Q: The target is a DUF4404 family protein from Gammaproteobacteria: MSNKEIRELLARLQNEIQKTELDDDTLAAVRELDTDIDDLLDPEGHRAETDTVLEKARELETNFATEHPTIERFLREVIDVLVRMGI

The starting minibinder is: SEYAEQKALIKEILKTADKIIAILKELIILDPENAEKYEKLLKEHKDIAYEYKKQRAGGPSMSVEEYRKKLEELKKTAKELEKKLAEVKAANA

Predicted starting complex, target first:
């Protein structure tokens, strides 16, 4: 199920981030993305936030591509699930 | 200026709320005997994050002192949850 799959990916992403020293703004952006995805998955979801979730994920994925390829891979998988969900 | 300080405080409130949310998600996994308590706190802090996102988009609606008090409350909560998470991780190691 897509909800379970994305929650597992986010848990793996958080675990990998704990192994990595990220600047404060980058860490905050990842945490905000995680919160936004929770809101998206909530049955009472916030419509205004769904339009930007994919944009935020792609920006973060690009930011990680050079220095943190493992984190970038997990974000790419999250993006793939979001696209399959029709976001 | 007061407006700039309000915006900076809203940013810090949101960062702290999202941090609290992240810690609670770890605690639900690592300390499932208390998961119901953590899930209630999780919902509360998701609601807080949503409220302050609205203020970020629509402009500050509270005084600088009110924002500072809220931020202090959230930082205290984050510190307590960080301590709990460290204790749970040590017990699981």
């Amino acid at each position: 199920m897509s909800n379970k799959e994305i929650r597992e990916l986010l848990a793996r992403l958080q675990n990998e981030i704990q192994k990595t020293e990220l600047d404060d703004d980058t860490l905050a952006a990842v945490r905000e993305l995680d919160t936004d995805i929770d809101d998206l998955l909530d049955p009472e979801g916030h419509r205004a936030e769904t339009d930007t979730v994919l944009e935020k994920a792609r920006e973060l994925e690009t930011n990680f591509a050079t220095e943190h390829p493992t984190i970038e891979r997990f974000l790419r998988e999250v993006i793939d699930v979001l696209v399959r969900m029709g976001i | 200026s007061e407006y700039a300080e309000q915006k900076a405080l809203i940013k810090e409130i949101l960062k702290t709320a999202d941090k609290i949310i992240a810690i609670l998600k770890e605690l639900i996994i690592l300390d499932p005997e208390n998961a119901e308590k953590y899930e209630k706190l999780l919902k509360e802090h998701k609601d807080i994050a949503y409220e302050y996102k609205k203020q970020r988009a629509g402009g500050p609606s509270m005084s600088v002192e009110e924002y500072r008090k809220k931020l202090e409350e959230l930082k205290k909560t984050a510190k307590e949850l960080e301590k709990k998470l460290a204790e749970v991780k040590a017990a699981n190691a």

A: All structures and binding effects here are predicted, not measured.

Q: Is binding to the target diminished in the binder's K46A variant?

A: Yes, predicted binding is greatly diminished. In the starting design, Lys46 on helix 2 lies against target Asp38 and forms a salt bridge with it. Alanine has neither the reach nor the charge, which may be why this candidate has no reliable docked position.

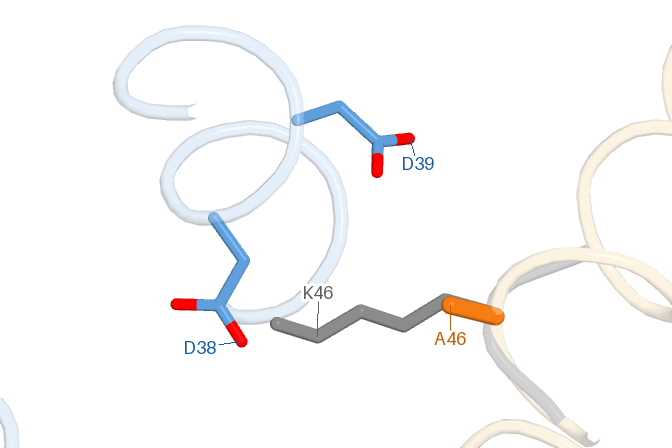
K46A overlaid on the earlier pose, with the old side chain gray, the new one orange, and target Asp38 and Asp39 blue. Here and below, any dashes link polar atoms that lie close in one sampled model; the description keeps to bonds found in a majority of the models.

Q: Would K25E make a stronger or weaker binder?

A: Much weaker, by prediction. Lys25 on helix 1 bridges to target Asp34 and Asp38. Glutamate probably turns that attraction into repulsion, and no convincing complex emerges.

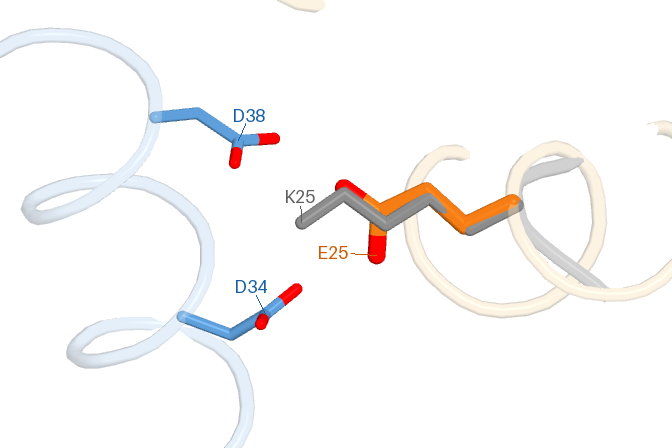
K25E overlaid on the earlier pose, with target Asp34 and Asp38.

Q: What is the net effect of K25R/E26I?

A: A net loss in predicted binding. Arg25 keeps both salt bridges and touches target Leu10. Ile26 trades a hydrogen bond to target Gln18 for contact with Ala11, Gln14 and Asn15. Binder Lys46 also ends up near the like-charged target Arg7. Neither mutation can be blamed alone.

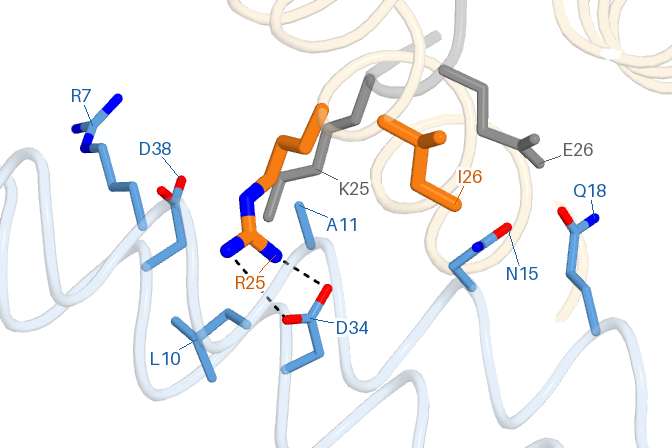
K25R/E26I, with target residues including Leu10, Ala11, Gln18, Asp34 and Asp38.

Q: What's the likely effect of A22Q?

A: Likely a gain in binding. Ala22 on helix 1 only grazes target Arg31, whereas glutamine rests against target Gln14. The longer polar side chain plausibly fills space beside this polar surface. This candidate becomes the baseline.

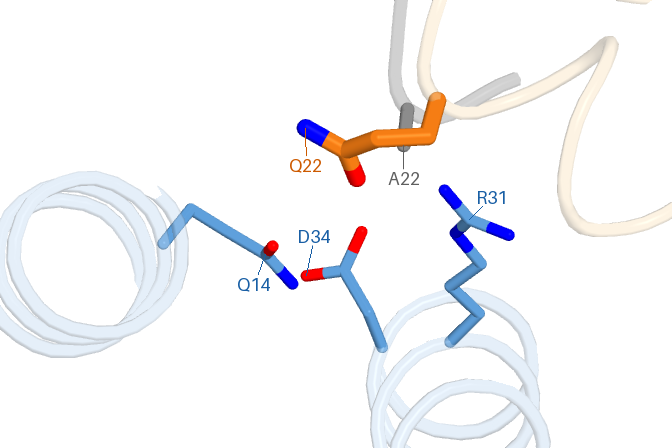
A22Q, with target Gln14, Arg31 and Asp34.

Q: Should I worry about binding with I21T/Y50L?

A: Yes, it is predicted to worsen sharply. Ile21 on helix 1 just brushes target Thr35, while Tyr50 on helix 2 lies against target His46 and Ala48. Losing the aromatic ring may matter, but the candidate cannot be placed reliably and the two effects cannot be separated.

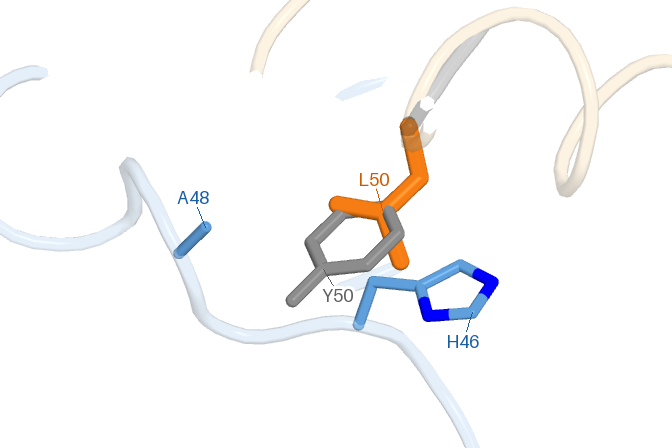
Y50L overlaid on the earlier pose, with target His46 and Ala48.

Q: Is binding diminished with Y50A?

A: Yes, greatly, in the prediction. Alanine still touches target His46 but no longer reaches Ala48. Binder Asp47 gains packing against His46, while binder Gln22 leaves target Gln14. A methyl group seems too small to cover this patch.

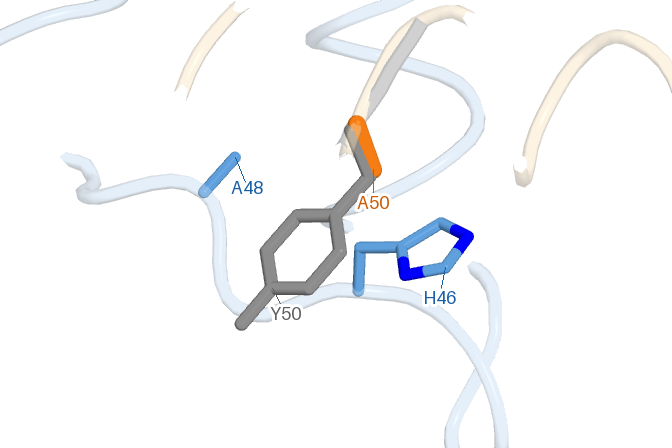
Y50A, with target His46 and Ala48.

Q: Would K25R alone give a stronger or weaker binder?

A: A far weaker one, as modelled. The bridges to target Asp34 and Asp38 survive, but binder Glu26 loses its hydrogen bond to target Gln18, and binder Lys46 its packing against Asp38. Binder Gln22 swaps target Gln14 for a hydrogen bond to Arg31. Arginine's bulkier tip may unsettle its neighbors.

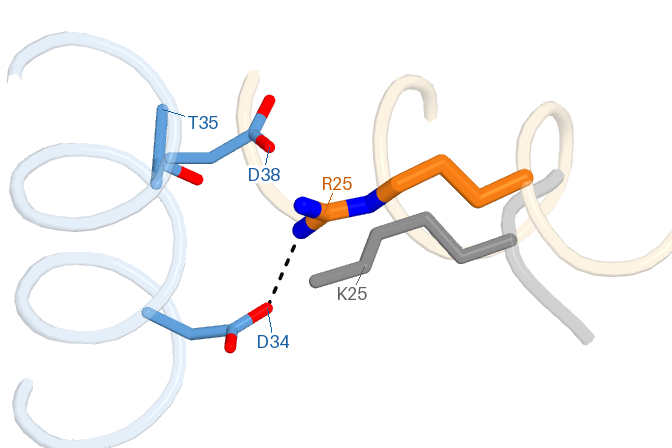
K25R, with target Asp34, Thr35 and Asp38.

Q: What is the net effect of adding E26D/R56G to the baseline?

A: A large predicted loss. The shorter Asp26 gives up the hydrogen bond to target Gln18, and Gly56 on helix 2 gives up the salt bridge to target Glu32. Glycine can also destabilize a helix. Either mutation, or both, could be responsible.

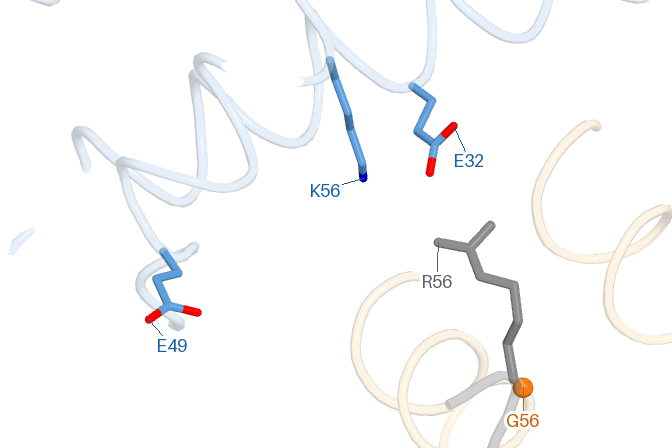
R56G, with target Glu32, Glu49 and Lys56.

Q: What's the likely effect of K15Q?

A: Likely a loss in binding. In the baseline, Lys15 on helix 1 touches target Ala28 and pairs with Asp25. Neutral glutamine keeps only the Ala28 contact, which suggests that the charge matters.

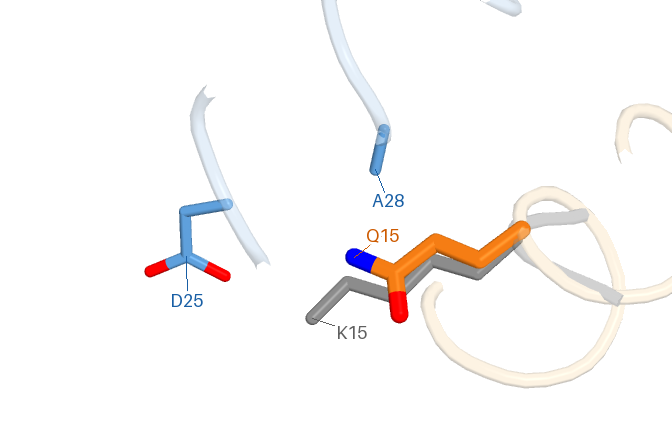
K15Q, with target Asp25 and Ala28.

Q: Should I worry about binding with D18L?

A: Yes, it is expected to worsen severely. Asp18 on helix 1 sits against target Arg31 and Glu32 and hydrogen-bonds to Thr35. Leucine removes a like-charge pairing with Glu32, yet no dependable bound arrangement appears. It may fit too poorly to make up for the hydrogen bond.

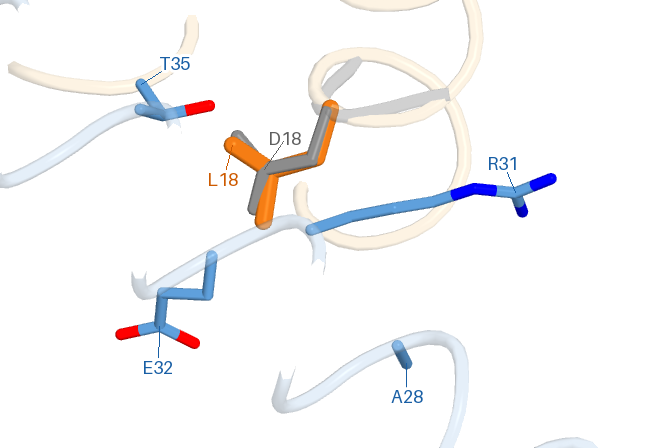
D18L overlaid on the earlier pose, with target Ala28, Arg31, Glu32 and Thr35.

Q: Is binding diminished with R56Y?

A: Yes, predicted binding falls steeply, and the docking becomes uncertain. Binder Arg56 sits near the like-charged target Lys56, but its salt bridge to target Glu32 apparently outweighs that cost. Tyrosine cannot supply that bridge.

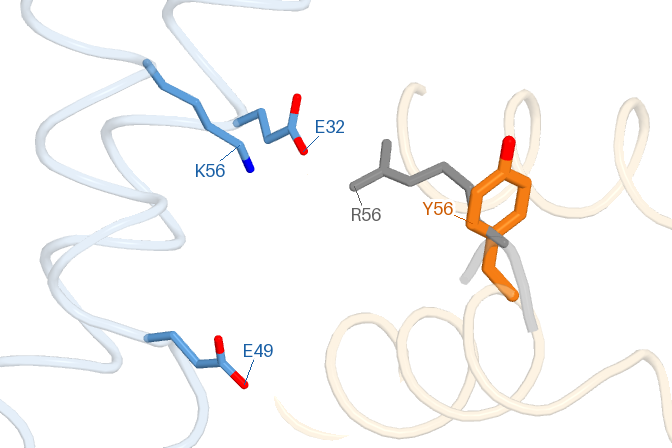
R56Y, with target Glu32, Glu49 and Lys56.

Q: Would K19E make the binder stronger or weaker?

A: Weaker, by prediction. On helix 1, Glu19 keeps lysine's contact with target Arg31 and even adds a salt bridge to it, while binder Gln22 slips off target Gln14. That shift may offset the attractive new pair.

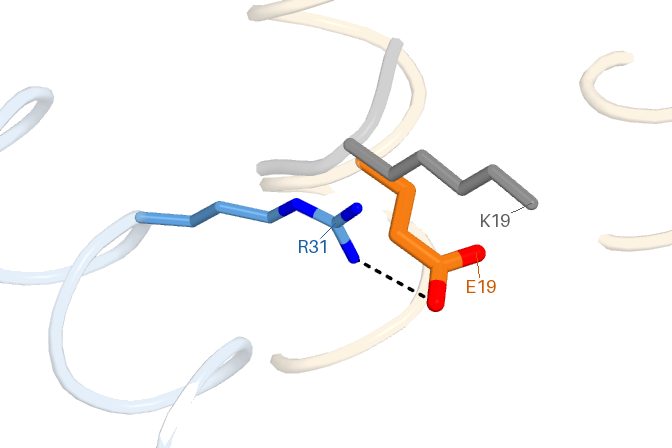
K19E, with target Arg31.

Q: What is the net effect of Y50W/K84R?

A: A net gain in predicted binding. Trp50 lies against Arg47 and Ala48 in a target loop, and binder Asp47 trades a hydrogen bond to target His46 for a salt bridge to Arg47. Binder Gln22 loses its packing against target Gln14, so that contact seems dispensable. Arg84 on helix 3 makes no lasting target contact, making the broader ring the likelier cause, though it is not tested alone. Both mutations join the baseline.

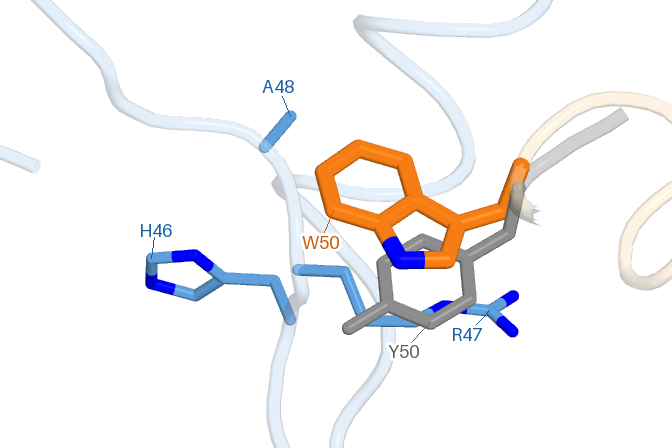
Y50W, with target His46, Arg47 and Ala48.

Q: What's the likely effect of I21T alone?

A: Likely a loss in binding. Threonine makes a hydrogen bond to target Thr35, which isoleucine hardly reaches, so the contacts do not explain the result. Isoleucine may better support the binder's own fold.

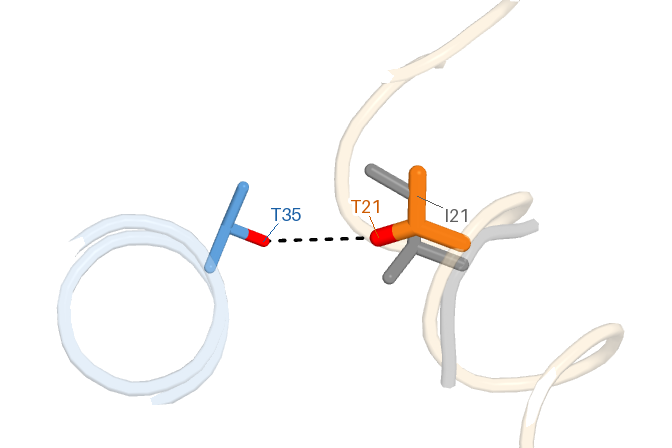
I21T, with target Thr35.

Q: Should I worry about binding with D18F?

A: No, it is predicted to improve. Phe18 spreads across target Arg31, Glu32 and Thr35, giving up the Thr35 hydrogen bond but removing the negative charge beside Glu32. Binder Lys15 gains packing against target Asp25, while binder Gln22 and Lys53 shed some contacts. Given leucine's result, the flat ring's fit probably matters more than hydrophobicity alone. The baseline takes on this mutation.

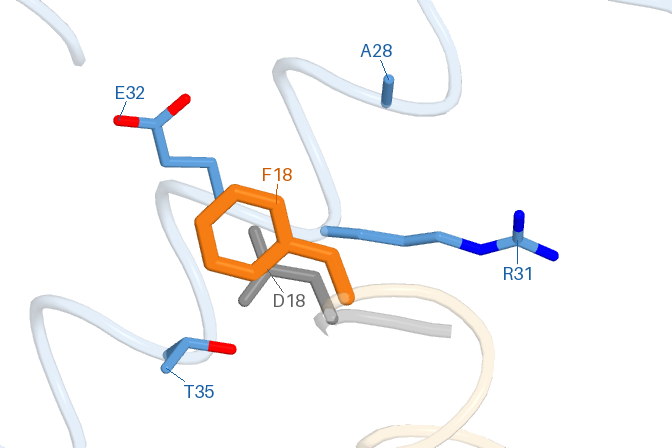
D18F, with target Ala28, Arg31, Glu32 and Thr35.

Q: Is binding diminished with W50E?

A: Yes, modelled binding is diminished. Glu50 still touches target Arg47 but loses Ala48 and comes near Asp36 and Asp39. Reduced coverage and charge repulsion probably both contribute, and Trp50 stays.

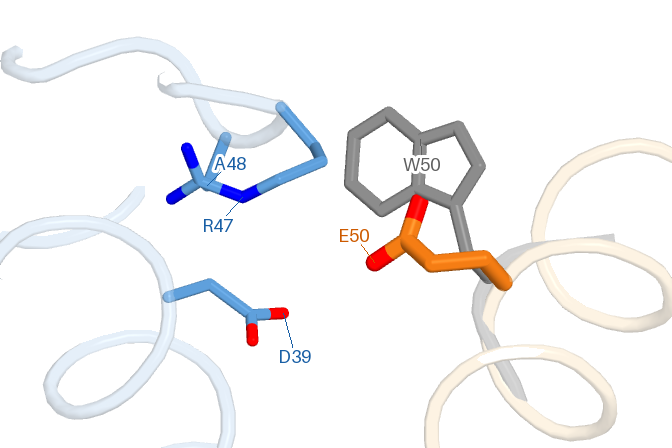
W50E, with target Asp39, Arg47 and Ala48.

Q: Which design is best overall?

A: The one carrying D18F/A22Q/Y50W/K84R, which is predicted to bind far better than the start: SEYAEQKALIKEILKTAFKIIQILKELIILDPENAEKYEKLLKEHKDIAWEYKKQRAGGPSMSVEEYRKKLEELKKTAKELEKRLAEVKAANA

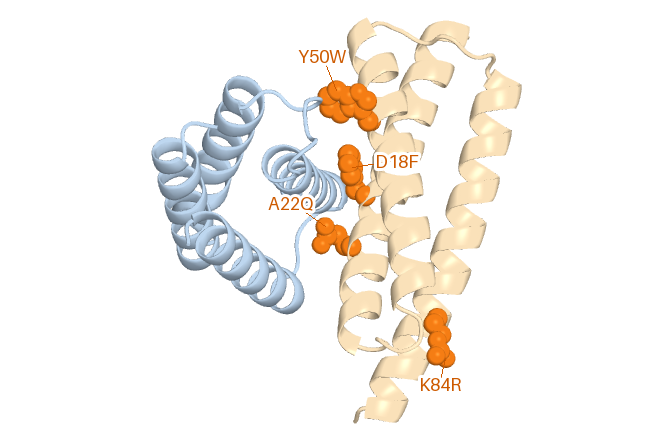
The final complex, with the target pale blue, the binder pale orange, and the D18F/A22Q/Y50W/K84R side chains as orange spheres.

Q: What does this target want from a binder?

A: The predictions favor positive charges facing its acidic helical surface. Binder Lys15 pairs with target Asp24 and Asp25, Lys25 with Asp34 and Asp38, Lys46 with Asp38, and Arg56 with Glu32. Binder Lys11 and Lys53 also form salt bridges, though no candidate tests them.

They also favor broad aromatic rings on the binder, with Phe18 over target Arg31, Glu32 and Thr35, and Trp50 on the target's Arg47 and Ala48 loop. Binder position 22 suits glutamine, which in the final design touches target Arg31 and hydrogen-bonds to Asp34.

They disfavor removing the positive charge at binder positions 15, 46 or 56, placing glutamate at 19, 25 or 50, and shrinking the ring at 50. Leucine at 18, threonine at 21 and arginine at 25 are also best avoided, since a conserved charge or an extra hydrogen bond does not ensure better predicted binding.